Biochemist: A helical arginine, ringed by the binder's aspartates, stands out at this site on thymidylate synthase from Bacillales.

The target sequence is: MEIENLIPVKSREDLRNWLQDNGKTEKCCWVLVSLTPIPDVLLYLDAVEEALCFGWVDGVKKKISETELAQRLSPRSKKSSWTELNKERVRRLEKLGFMRDEGRRVLPDMDHHSFTIDKDIEQRLKEEKQVYENFMAFPDLYQRVRIDTIQSYRNQPEVYKNRLDKFITNTRANKMYGQWNDYGRLLNY

The starting 63-residue minibinder is: MLKPLDDPVDLKLPDSNGRLMKDPDGEIVFYDDDGDIFTKEQLFEIAKEHSDDIREFLEELYS

The predicted pose of the binder on its target:
Amino acid sequence: MEIENLIPVKSREDLRNWLQDNGKTEKCCWVLVSLTPIPDVLLYLDAVEEALCFGWVDGVKKKISETELAQRLSPRSKKSSWTELNKERVRRLEKLGFMRDEGRRVLPDMDHHSFTIDKDIEQRLKEEKQVYENFMAFPDLYQRVRIDTIQSYRNQPEVYKNRLDKFITNTRANKMYGQWNDYGRLLNY
Amino acid sequence: MLKPLDDPVDLKLPDSNGRLMKDPDGEIVFYDDDGDIFTKEQLFEIAKEHSDDIREFLEELYS
């Protein structure tokens, strides 16, 4: 895939302005990002958040030099699935006043009751008292995000089994893992 | 042993972030940050359900 429509943005404000002007008509853009804060480079997480505000999404990222990452952004399709992590990002962005009508038009059911734990996963958690007690003591957001990463792959049996086993092992050890709170952004907002 | 592509590419699937790699047979697979390996068939199944952008990329990649 060739990089086309690489736009000269250096901040989330630059990207927001581009999306305001172009997000209804353009089919994609590419932006240079960093995974960690670097002056005058768009932070990847900021790009994800701005995309959500306009009904866009990330998908493909290419390393184009030793120091440059190019992130493709494109409009979210009607069939696009919504992760619990992205739902929580939207809840925060809405509370902060960043969400746009363009982003709101493509939202799923945002009701808290829309997320449920599959019975098979719940049964596995209850098999060991220590696992279940540790699980119940973890933050609600961690529970939702982690379980979503497992049960969303129920039609991929090897992935499902590996993720569930890893989750049970870490829960038995009373350890949380993975990126579930956007470096603290999704906590206490 | 998986080996990186000459031109590194990361994908963001629903609840799965990772990179494309080559397996010992030279086939392109997806290796995610949780350590899961996704075959060509799995990638297309997921992309066709969830992302036209990634599906089009995979069609070009495997053509």

Structural biologist: That is the target's R163. All structures and binding changes here are computed, not measured. Each binder mutant is compared with the working design, the best so far.

Biochemist: Will Q42H with S51F let the binder engage the target more strongly?

Structural biologist: No, far less strongly, by prediction. The binder's helical Q42 hydrogen-bonds to target Q156, while its loop residue S51 has no steady partner. The mutant cannot be placed reliably, and neither substitution can be blamed alone.

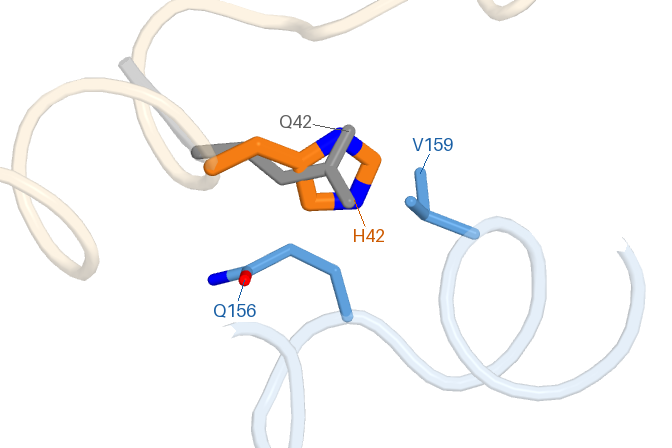
Q42H is shown near Q156 and V159, with the old side chain gray, the new orange and target residues blue. In every panel, a dashed line is a polar contact in that particular model; a bond that most other predictions lack is treated as absent in the text.

Biochemist: Would D10S bind less well than the working design?

Structural biologist: No, about as well in the model. This first-strand position loses its salt bridge and packing with target K61 but keeps their backbone hydrogen bond, which may matter more.

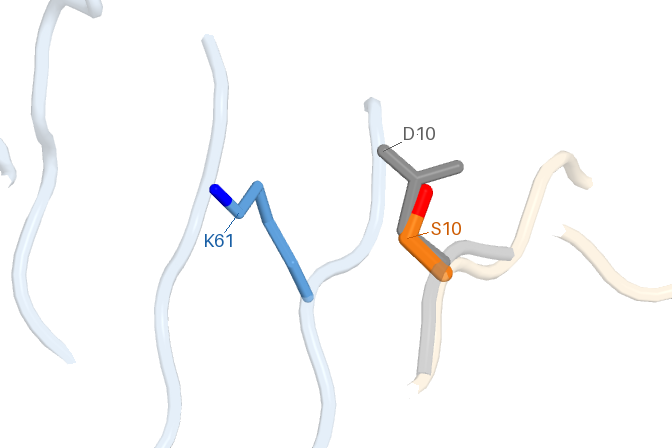
D10S is shown beside target K61.

Biochemist: Is L11Y a help, a hindrance or neither?

Structural biologist: A large predicted hindrance. The binder's L11 rests against target V60, and tyrosine leaves no dependable complex. Its larger, polar ring probably fits that hydrophobic contact poorly.

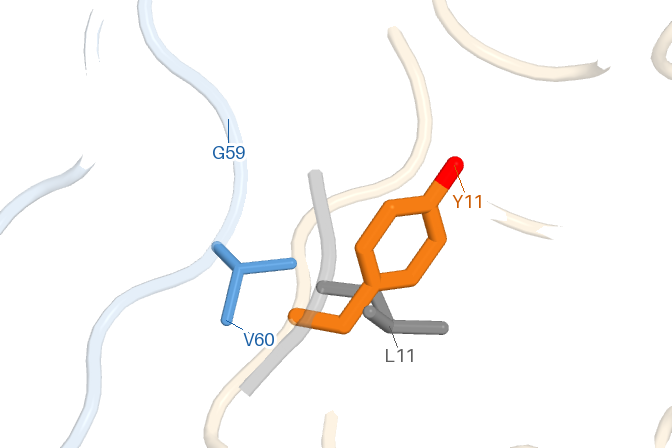
L11Y is shown with target G59 and V60.

Biochemist: What is the expected outcome of E45F?

Structural biologist: Probably unchanged binding. Either residue only grazes target Q156 from the binder's first helix, so the ring apparently finds little to cover.

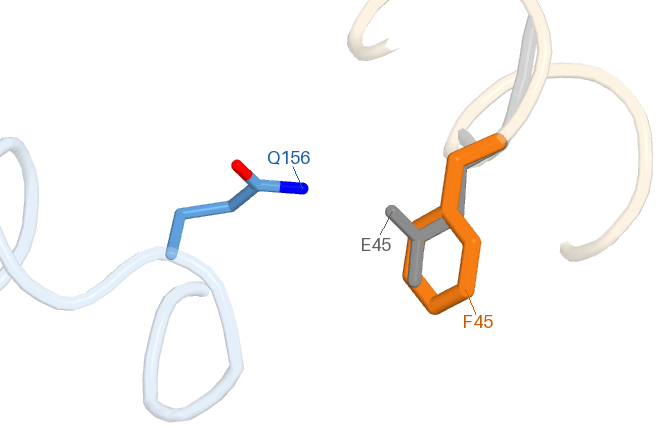
E45F appears beside target Q156.

Biochemist: Is F38L worse at binding?

Structural biologist: Yes, it is predicted to be far worse. F38, on the binder's fourth strand, lies against target Y153 and V159. With leucine the binding arrangement becomes uncertain, perhaps because a smaller side chain cannot span that patch.

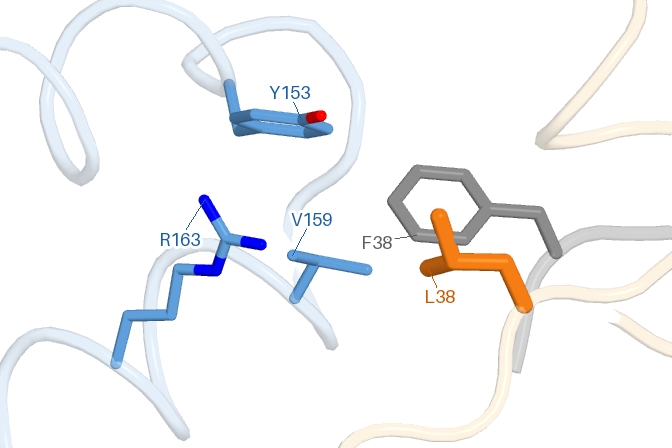
F38L appears with target Y153, V159 and R163.

Biochemist: Will D15N strengthen the interaction?

Structural biologist: Yes, it is predicted to, and it joins the working design. The binder's loop aspartate nestles against target T83, D148 and T149, bringing negative charges together. Asparagine keeps that fit and the hydrogen bond to target S152, and adds hydrogen bonds to D148's side chain and backbone. A neutral donor plausibly suits this acidic neighbour better.

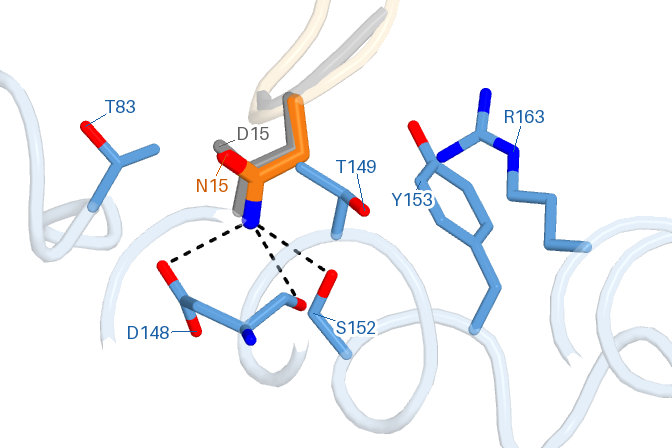
D15N is shown among target T83, D148, T149 and S152.

Biochemist: Would E45D bind less well?

Structural biologist: No, about as well, as modelled. The binder's E45 now hydrogen-bonds to target Q156, which the shorter aspartate hardly reaches, so that bond seems dispensable.

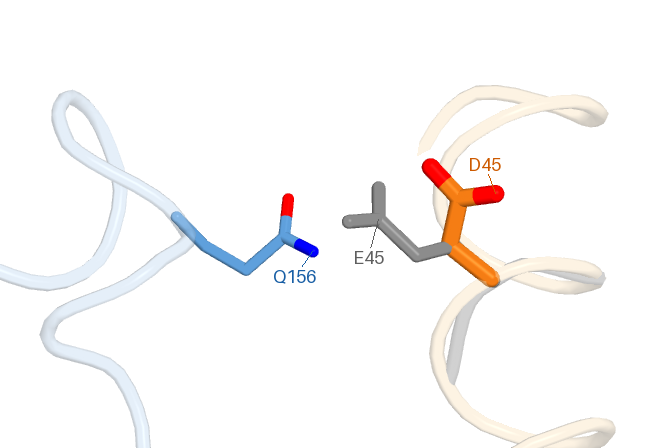
E45D is drawn beside target Q156.

Biochemist: What is your verdict on N15L?

Structural biologist: A major hindrance to predicted binding. Leucine keeps the packing but loses the hydrogen bonds to target D148 and S152, probably leaving polar groups unsatisfied.

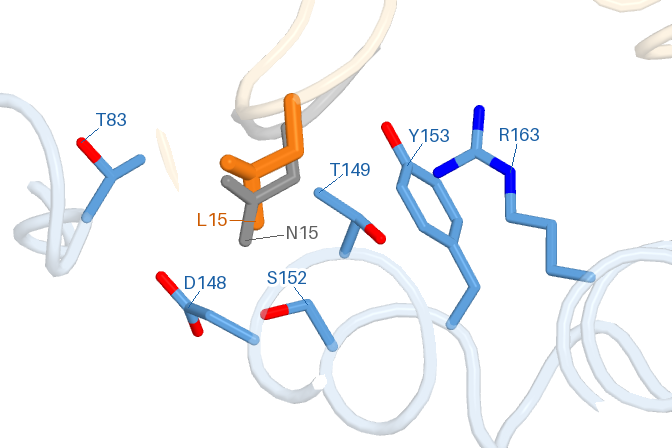
N15L is drawn among target T83, D148, T149 and S152.

Biochemist: What should we expect from K12S with D34E?

Structural biologist: Probably improved binding, and both carry forward. On the binder's first strand, serine replaces a salt bridge to target D58 with a hydrogen bond and removes a positive charge near target R89. At binder loop position 34, glutamate keeps the salt bridge to target K166 and bridges to R146 instead of R163, which it now leans against. Either substitution could be responsible.

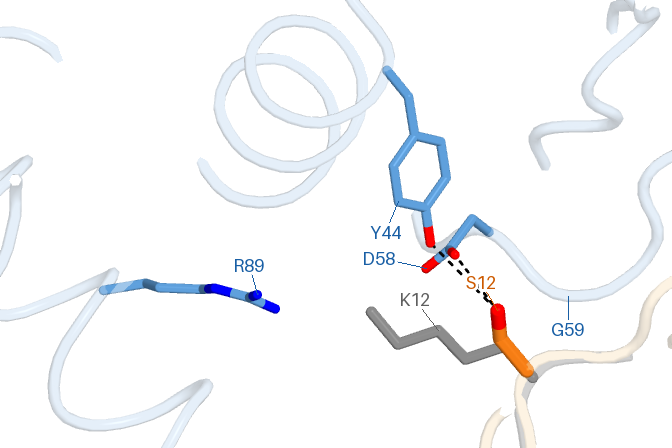
K12S is shown with target Y44, D58, G59 and R89.

Biochemist: Is D10S worse in this new background?

Structural biologist: No, it is computed to be equivalent. Both residues touch target K61 and bond to its backbone, again suggesting that the charge is optional.

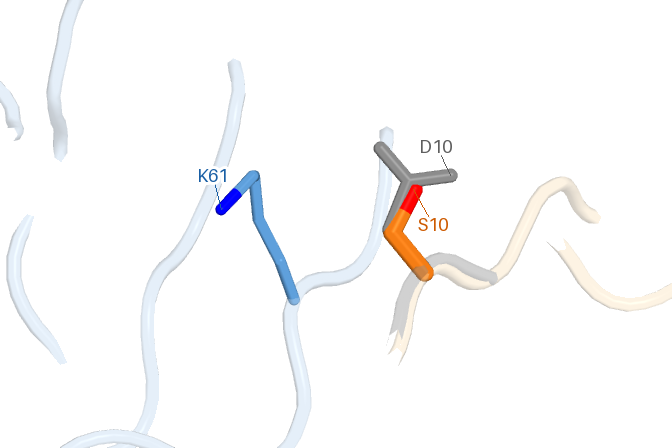
D10S is drawn next to target K61.

Biochemist: Will reverting with N15D tighten binding?

Structural biologist: No, predicted strength stays about the same. The hydrogen bonds to target D148 go and the like charges return, so the contacts don't explain this. Asparagine stays, but its earlier advantage may depend on the background.

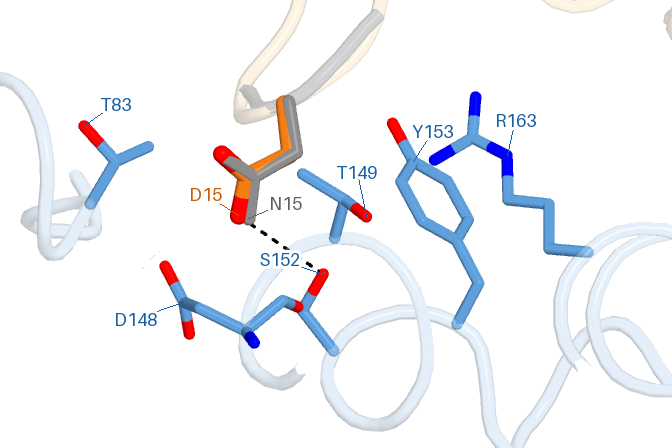
N15D appears among target T83, D148, T149 and S152.

Biochemist: Would Q42T with E45H bind less well?

Structural biologist: No, about as well, by prediction. Both helix positions give up hydrogen bonds to target Q156, which suggests those contribute little, although a new bond from binder S16 to target R163 might compensate.

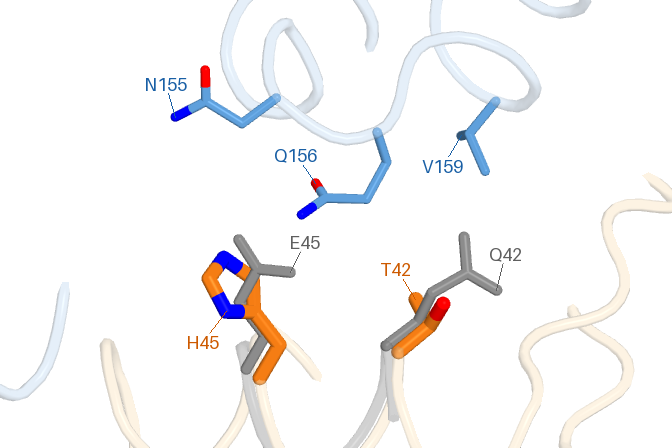
Q42T and E45H appear with target N155, Q156 and V159.

Biochemist: Does E34D help or hinder?

Structural biologist: Neither, really, in the model. Aspartate bridges to target R163 again instead of R146, and keeps K166. Since the binder retains S12, this hints that K12S supplies most of the pair's gain. The working design keeps E34.

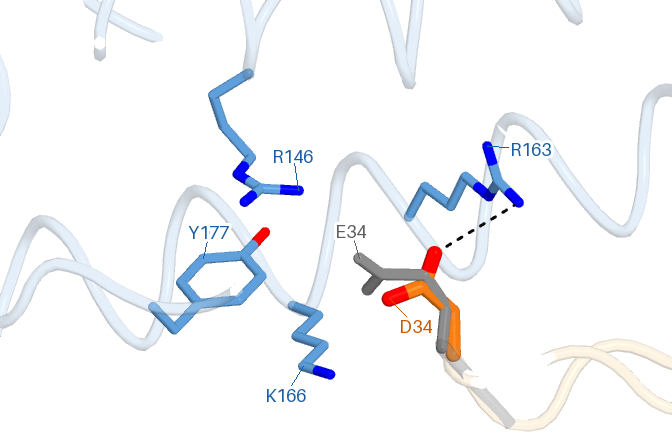
E34D is shown with target R146, R163 and K166.

Biochemist: What is expected of E60H?

Structural biologist: Probably unchanged binding. E60, on the binder's second helix, touches target M1 and hydrogen-bonds to its backbone. Histidine makes no lasting contact, so that attachment looks expendable.

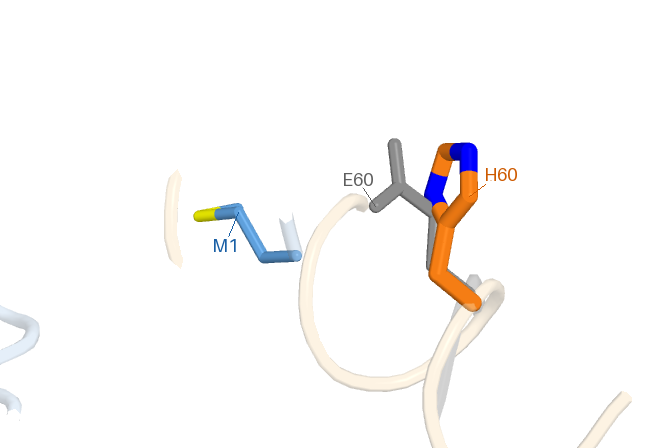
E60H is shown beside target M1.

Biochemist: Is D10L with N15H worse than the working design?

Structural biologist: Yes, predicted binding is worse. Leucine preserves the contacts with target K61. Histidine still hydrogen-bonds to target D148 and S152, but loses D148's backbone and presses against S152 and Y153. The ring may crowd the pocket, though its effect is not isolated.

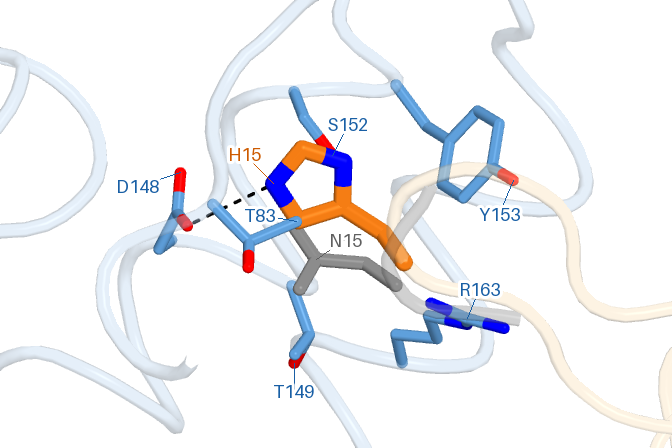
N15H is drawn among target D148, S152 and Y153.

Biochemist: Will N15K engage the target more strongly?

Structural biologist: No, far less strongly, as computed. Despite its positive charge, lysine forms no salt bridge with target D148. It loses contact with D148 and T149 and lies against target S152 and Y153 instead, probably being too long for the pocket.

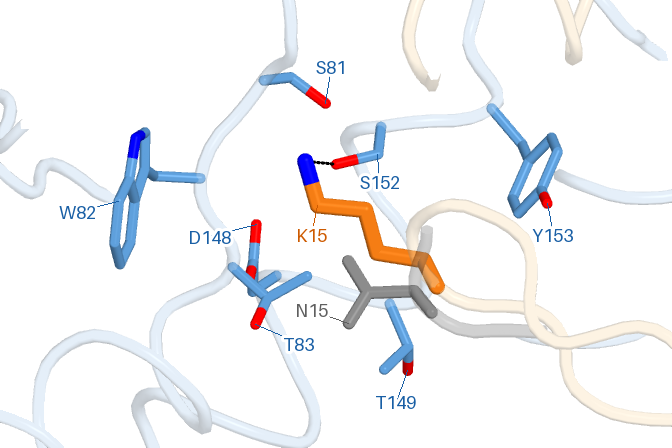
N15K appears with target T83, D148, S152 and Y153.

Biochemist: Would S16V bind less well?

Structural biologist: No, it is expected to bind about as well. Either residue on the binder's second strand rests against target Y153. Binder F38 loses its contact with that ring, so this contact alone may not explain the F38L result.

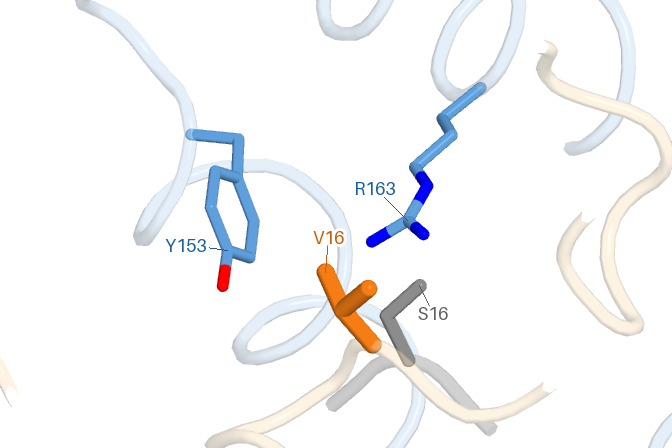
S16V is shown with target Y153 and R163.

Biochemist: And your verdict on Q42L with E49D?

Structural biologist: Neither help nor hindrance is predicted. On the binder's first helix, leucine trades the hydrogen bond to target Q156 for packing, while position 49 merely brushes the target's K79 loop before and after.

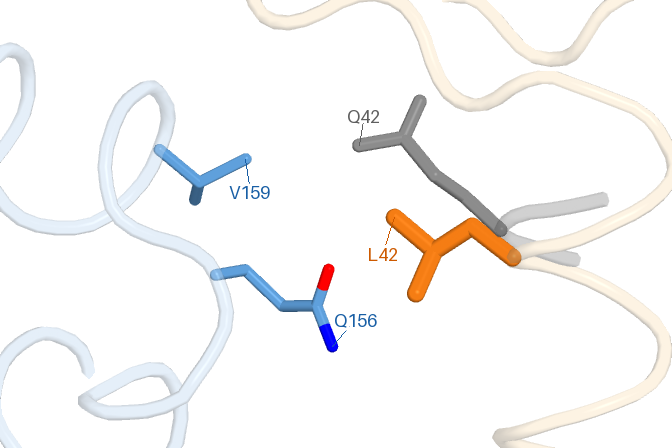
Q42L is drawn with target Q156 and V159.

Biochemist: Which design comes out best overall?

Structural biologist: The one carrying K12S, D15N and D34E, predicted to bind far better than the start, with a confidently modelled interface.

Its sequence is: MLKPLDDPVDLSLPNSNGRLMKDPDGEIVFYDDEGDIFTKEQLFEIAKEHSDDIREFLEELYS

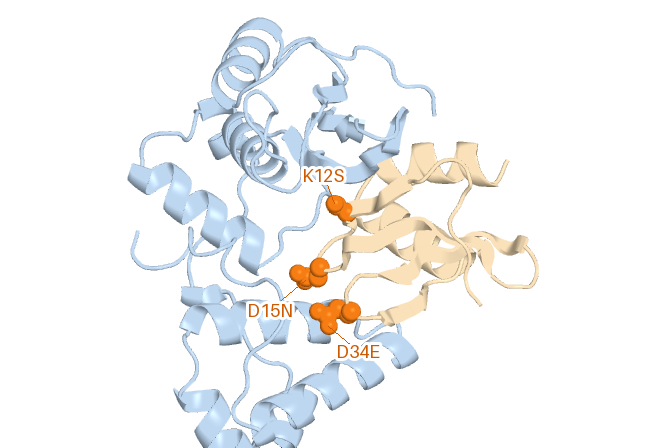
The whole final complex shows the target in pale blue, the binder in pale orange and the changed side chains as orange spheres.

Biochemist: So what does this target want from a binder?

Structural biologist: The predictions favor a binder strand that pairs through its backbone with target G59, K61 and K63, plus well-fitted hydrophobic residues: binder L11 against target V60, and binder F38 against target Y153 and V159. The binder's acidic D32, E34 and D36 face target R146, R163 and K166, and either acid serves at position 34, though removing these charges is untested.

At binder position 15 they favor a compact hydrogen-bonding side chain, namely asparagine, with aspartate comparable in the final background. At position 12, a small neutral serine appears to suit the space near target D58 and R89. Binder positions 10, 16, 45 and 60 tolerate change, and 42 accepts threonine or leucine in the pairs tried.

The predictions argue against tyrosine at binder position 11, leucine at 38, and leucine or lysine at 15, and against the combinations Q42H with S51F and D10L with N15H.